# Substitutions in a minibinder against a fungal HEAT repeat protein

The target is a HEAT repeat domain-containing protein from Cochliobolus sativus.

Target sequence: MDPRLSTLPLSKNASDHQSYLNAIAAQLEDENSFFREAAVIALGKQPTLPSHILQGVATQLEDKEGAIRKSTLKVLDKQPNPPDSILRAVAGRIEDEFKFIRASTITALCKQPALPDDILKTLAALLGDKHSFAQAADIEILSKQPVFPNEIVEAVAAKLDDKDDFIHAAVVEKLGK

Starting binder: MRQARPVRRRLERIVQAQARRRARILRIQPPRLDPEELAFYREYLARFLGFDPDGREPVEPFL

Predicted complex (target, then binder):
Amino acid sequence: MDPRLSTLPLSKNASDHQSYLNAIAAQLEDENSFFREAAVIALGKQPTLPSHILQGVATQLEDKEGAIRKSTLKVLDKQPNPPDSILRAVAGRIEDEFKFIRASTITALCKQPALPDDILKTLAALLGDKHSFAQAADIEILSKQPVFPNEIVEAVAAKLDDKDDFIHAAVVEKLGK
Amino acid sequence: MRQARPVRRRLERIVQAQARRRARILRIQPPRLDPEELAFYREYLARFLGFDPDGREPVEPFL
């Protein structure tokens, strides 16, 4: 075994491996936050996760401890082709209290070739909120989306403040087509 | 279901490795870490070692 890979041991058969992963996933609900984070890290060593375990990991995006939310984002960011439910959970961190968690969230969403419409609507709503720190990040995420419904383009344009005319023009031009 | 004890011991080793990693990050003093992130790492280590950041009674360290 490669000593640089700190992976979970493979069991003698697929059923034992699944039982091992389920036993780790049960620790995602431990009352001790150190063990909750350790469970996230242990599961993150797997190249892919079964859907039910992945959803259990995603619930840790709501953990009160920022360390667990950050470790969870790192694990979810590694998953190929995350289902829409995972993307929605990740997008919920766009206004996290910690700057480094908001940055991790933006990075994860920017990697996605297409976001579900409800996430796009949420990002558009944040553009109209002058008190949201995520406004510039929302523009970056939205500008990378290949397809926009016309209704979302119009909603984004309508929510921008006239004081930010440069940003308004750039957003309308990038999202309009 | 597999025994919970071997899983618990593996997770304990991960907890200790994470504490060592965060302690190393703080000791290096990287110039790009902002005060919010540094405070976050310091709070994590205080709880790992069993101290309340508010200076009251020590809390139980990790299991």

The structures and effects described here come from a computational model, so they are plausible predictions that no measurement has verified.

1. What do R8M, R10N and R47G do to binding? In the starting binder, our baseline, R8 hydrogen-bonds to target Q27, pairs with D30 and lies against F35. Binder R10 touches target L8, while R47 meets target F34 and E65. Predicted binding weakens sharply, and the model cannot place the variant reliably. Losing the salt bridges to D30 and E65 may be responsible.

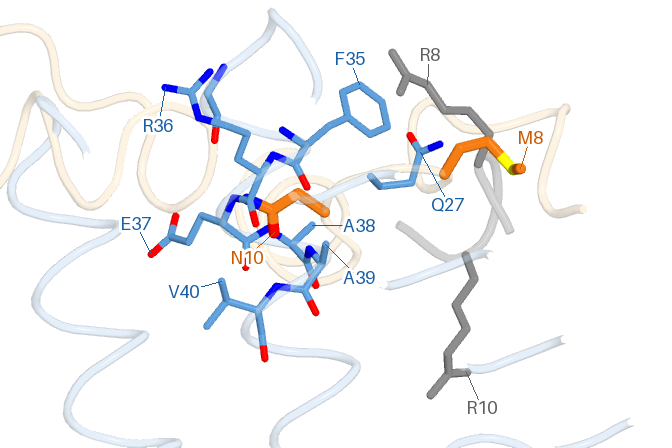
R8M and R10N on the baseline pose near target Q27 and F35, with old side chains gray, new ones orange and target residues blue. Each close-up shows one of several predicted models, with close polar atoms joined by dashes; the text counts only contacts that most of the models share.

2. Is binding lower or higher after L11F, V15I and F62L? Binder L11 nestles among target Q27, F35, A38 and A39, while V15 and F62 rest on target F34. Much lower, the model predicts, with no dependable pose. Larger side chains at 11 and 15 may crowd a close fit.

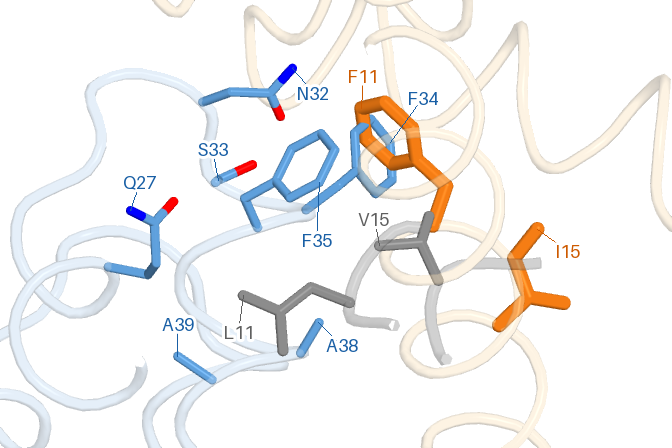
L11F and V15I on the baseline pose, beside target F34, F35 and A38.

3. Judge the E12D, Y44I, F62L variant: does binding drop? Binder E12 touches target F35, F62 touches F34, and Y44 both leans on F34 and hydrogen-bonds to target E37. Yes, predicted binding drops steeply, leaving the pose uncertain. Isoleucine offers neither tyrosine's ring nor its hydrogen bond, which could explain part of this.

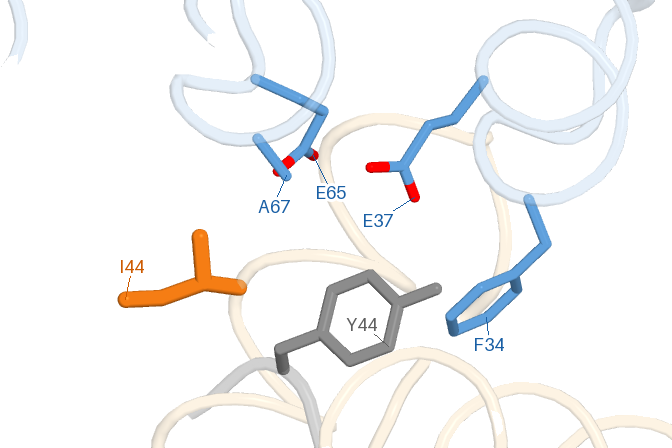
Y44I on the baseline pose, near target F34 and E37.

4. Can I order A4L, R10E and E12V without worrying about losing binding? Binder A4 has no stable contact, R10 touches target L8 and E12 touches F35. Yes, binding is predicted to improve greatly, and this becomes the baseline. Binder L4 grazes target Q27, E10 forms a salt bridge with K45 and V12 sits on F35, although binder D34 loses its bridge to K99. An acid facing lysine and a nonpolar group on a ring both plausibly help.

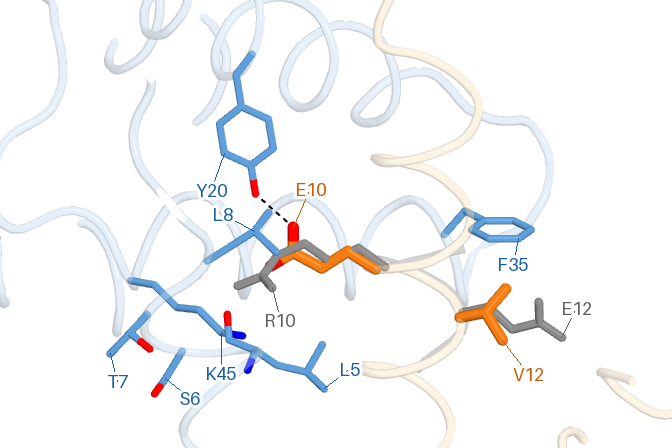
R10E and E12V with target L8, F35 and K45.

5. I'm planning to introduce E10R, V15T and R47Q; what happens to binding? Binder E10 pairs with target K45, and V15 and R47 both contact F34. Predicted binding decreases heavily, and no trustworthy pose emerges. Arginine may repel K45, and threonine brings a hydroxyl to a greasy contact.

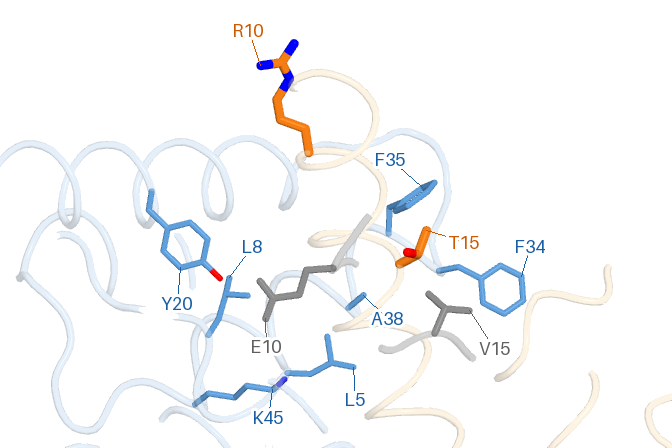
V15T and E10R on the baseline pose, with target F34 and K45.

6. What verdict would you give L11I, F48M and F62L? Binder L11 fits against target Q27, F35, A38 and A39, F48 against F34, and F62 against F34 and F35. Very unfavourable; predicted binding goes down and the placement is unreliable. Isoleucine branches closer to the backbone and may fit poorly, while the other substitutions strip rings from around target F34.

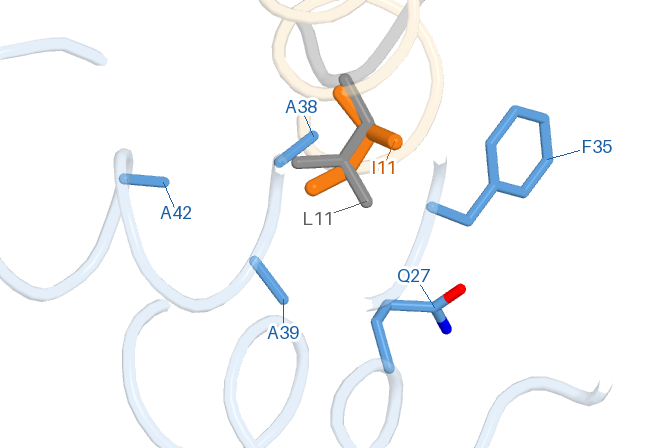
L11I among target Q27, F35, A38 and A39.

7. What do E10R, I14V and E36S do to binding? Binder E10 bridges to target K45, and I14 covers A38, I41 and A42. Binder E36 touches target F98 and F100 and hydrogen-bonds to the K99 backbone. Modelled binding weakens greatly, without a settled pose. The charge reversal is again suspect, and the shorter valine and serine may not reach their partners.

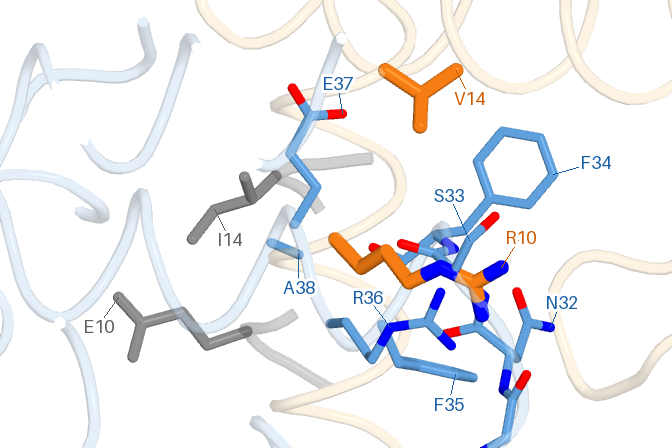
I14V and E10R on the baseline pose, with target residues E31 through A38.

8. Is binding lower or higher after R13I, E36Y and F40Y? Binder R13 has no regular partner, E36 meets target F98, K99 and F100, and F40 lies on G66, A67, F98 and F100. Far lower, by prediction. The binder shifts: I13 and Y40 hold no lasting contact, Y36 only brushes target N32, and the bridge to K45 breaks. This patch may lack room for a ring at 36 or a hydroxyl at 40.

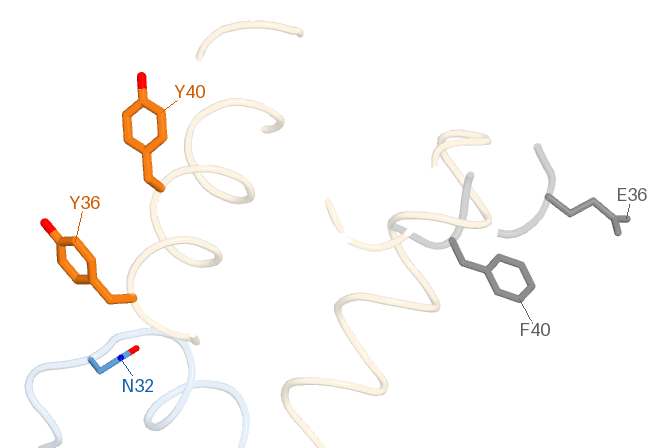
E36Y and F40Y near target N32, with the old binder laid onto the new pose.

9. Judge the M1A, R22I, E37K variant: does binding drop? Binder M1 makes no consistent contact, and R22 pairs with target E37. The binder's own E37 pairs with target K70 and touches F100. Yes, predicted binding falls a long way, and the model finds no convincing arrangement. Placing a lysine opposite target K70 is a likely contributor.

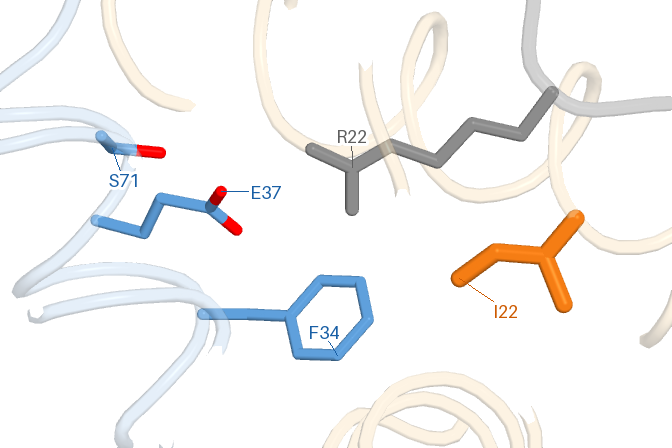
R22I near target F34, E37 and S71.

10. Can I order R22L, D34N and E37P without risking binding? Binder R22 bridges to target E37, D34 touches F100, and binder E37 meets target K70 and F100. No, binding is expected to drop. In a shifted pose, binder L22 skims target F34, N34 hydrogen-bonds to N32, P37 has no steady partner and E36 lets go of K99 and F100. Proline removes the charge and may distort the second helix.

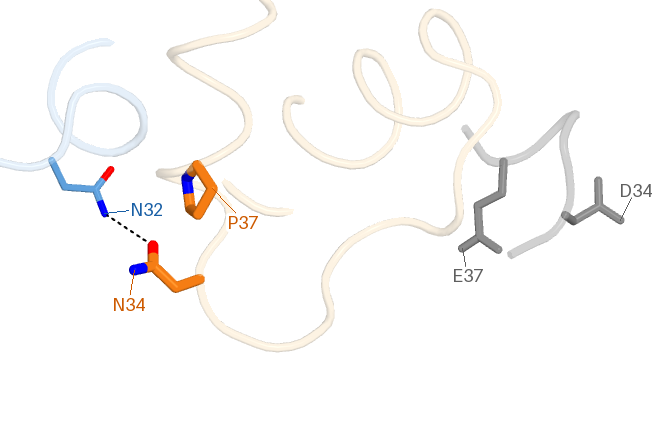
D34N and E37P near target N32, with the old binder laid onto the new pose.

11. I'm planning L11Y, R21S and E37D; what happens to binding? Binder L11 occupies its niche by target F35 and A38, R21 sits near the like-charged K74, and binder E37 contacts target K70 and F100. Computed binding decreases sharply, with no credible pose. Tyrosine may be too bulky and aspartate too short, outweighing any relief from repulsion.

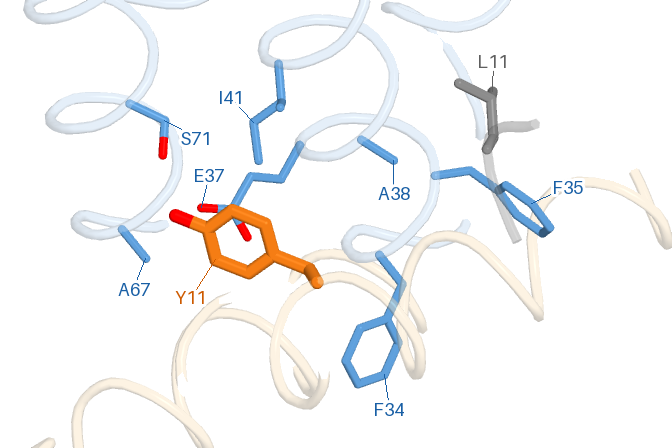
L11Y on the baseline pose, near target F35, A38 and I41.

12. What verdict would you give R2K, Q3R and V15E? Binder R2 grazes target S19, Q3 touches S19 and Y20 and hydrogen-bonds to the D16 backbone, and V15 rests on F34. Strongly unfavourable; predicted binding goes down and the pose is unresolved. Pressing a charge against target F34 is probably costly.

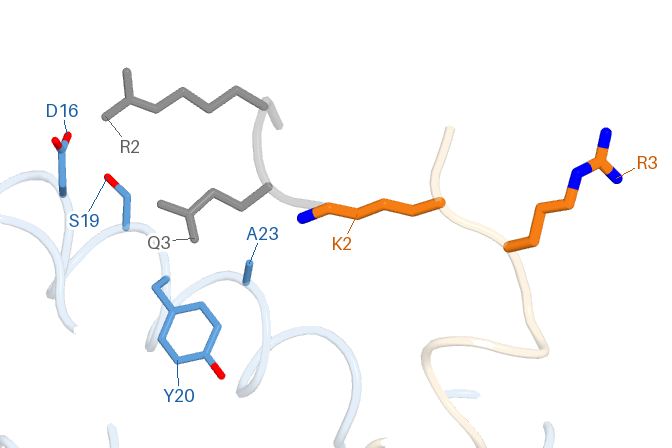
Q3R and R2K on the baseline pose, beside target D16, S19 and Y20.

13. What do E10L, I14Y and Q18R do to binding? Binder E10 pairs with target K45, I14 covers A38, I41 and A42, and Q18 touches I41. They weaken predicted binding severely, and the model cannot settle on a complex. Leucine cannot keep the salt bridge, and the other replacements may overfill the space around target I41.

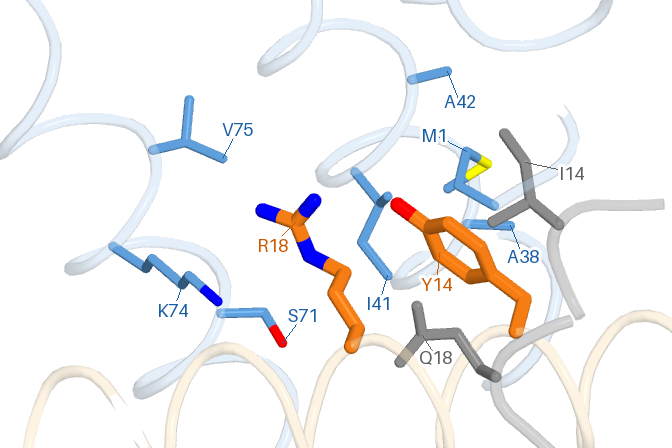
I14Y and Q18R on the baseline pose, near target A38, I41, A42 and K74.

14. Is binding lower or higher after R2W, V12E and F48W? Binder R2 lightly touches target S19, V12 sits on F35 and F48 on F34. Lower, the model predicts. Binder W2 spreads over target S11, S19, Y20 and A23, and W48 stays on F34. However, E12 hardly reaches target F35, and binder Q3 and V7 lose Y20. The new ring at 2 may simply displace useful contacts.

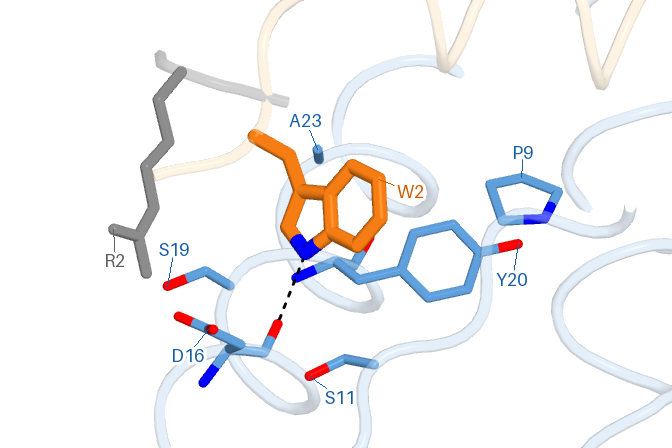
R2W with target S11, D16, S19, Y20 and A23.

15. Judge the R8L, E37Y, Y44I variant: does binding drop? Binder R8 engages target Q27, D30 and F35, binder E37 meets target K70 and F100, and Y44 leans on F34. Yes, it is predicted to plunge, with no reliable placement. Giving up both salt bridges and the ring at 44 could each contribute.

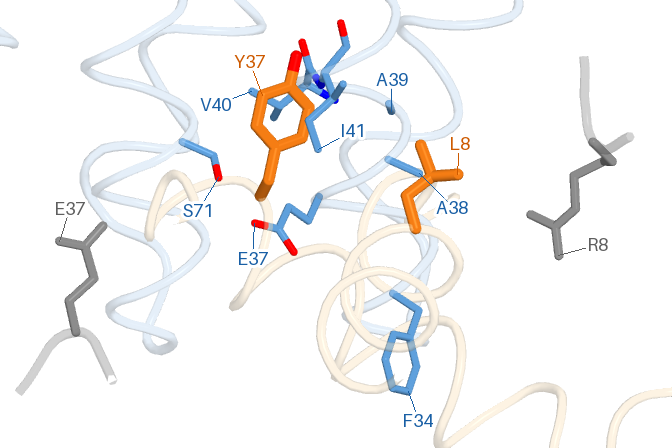
E37Y and R8L on the baseline pose, near target F34, E37 and I41.

16. Can I order R22V, Y44W and F62A without losing binding? Binder R22 pairs with target E37, Y44 touches F34, and F62 touches F34 and F35. Yes, modelled binding improves, making this the baseline. Binder V22 and A62 have no persistent contacts, but W44 lies on target F34 and hydrogen-bonds to target E37. Binder Q18 leaves I41 to bond with that same glutamate. Tryptophan's broad ring and NH group may suit this site, though it is not tested alone.

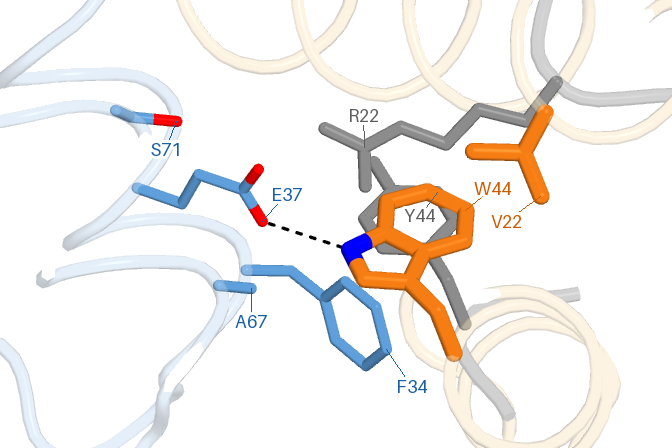
Y44W and R22V with target F34 and E37.

17. I'm planning R8K, I14V and Q16R; what happens to binding? Binder R8 holds target Q27, D30 and F35, I14 covers A38, I41 and A42, and Q16 has no fixed partner. Predicted binding decreases greatly as the binder shifts. Its K8 keeps the bridge to target D30 but not the Q27 hydrogen bond, V14 touches A42 and K45 instead, and R16 remains unengaged. Binder E10 also loses K45, so these modest trims may unseat the first helix.

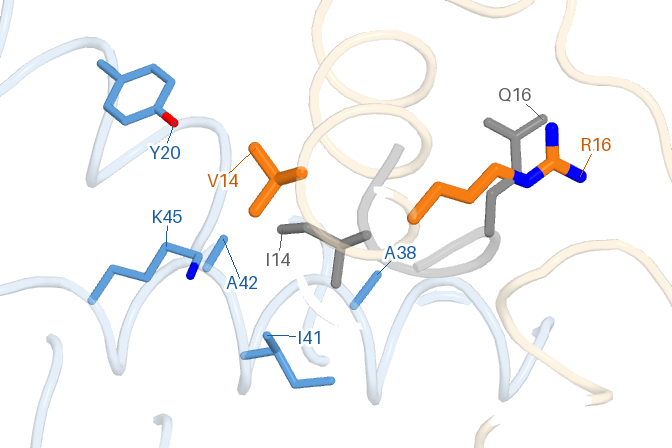
I14V and Q16R with target A38, I41, A42 and K45.

18. What verdict would you give Q3R, R8K and E37Q? Binder Q3 touches target S19 and Y20, R8 engages Q27, D30 and F35, and binder E37 rests on target F100. Highly unfavourable; expected binding goes down and the pose is in doubt. Lysine may again be a poor substitute for arginine's hydrogen bonding, but the contacts cannot single out a cause.

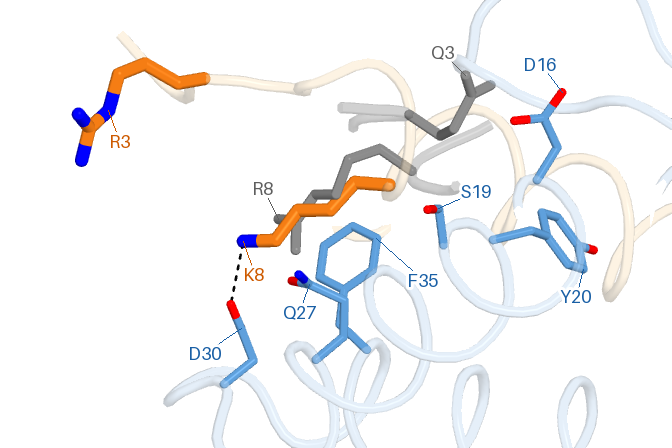
R8K and Q3R near target S19, Y20, Q27 and D30.

The best design is variant 16, carrying A4L, R10E, E12V, R22V, Y44W and F62A. It is predicted to bind far better than the start, and the model is confident in its interface.

Final binder: MRQLRPVRRELVRIVQAQARRVARILRIQPPRLDPEELAFYREWLARFLGFDPDGREPVEPAL

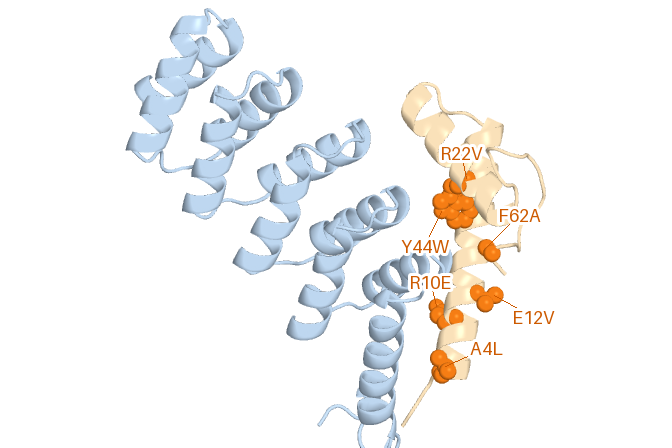
The final complex, with the target pale blue, the binder pale orange and substituted side chains as orange spheres.

What does this target want? Every variant combines substitutions, so preferences at single positions are inferences. On the binder's first helix, the predictions favor aliphatic side chains of closely matched size: V7, L11, V12, I14 and V15, covering target Y20, F34, F35, A38, I41 and A42. Alongside them, they favor binder R8 facing target Q27 and D30, and an acid at 10 facing target K45.

On the second helix, they favor binder F40 against target G66, A67, F98 and F100, with glutamates at 36 and 37 nearby. Binder W44, R47 and F48 surround target F34, with W44 also donating a hydrogen bond to target E37. Binder R22 and F62 appear dispensable, at least alongside W44.

The predictions argue against rings at binder positions 11 and 14, trimming I14, polar groups at 15, losing the ring at 44, replacing R8 or the binder's E37, and positive charge opposite target K45 or K70.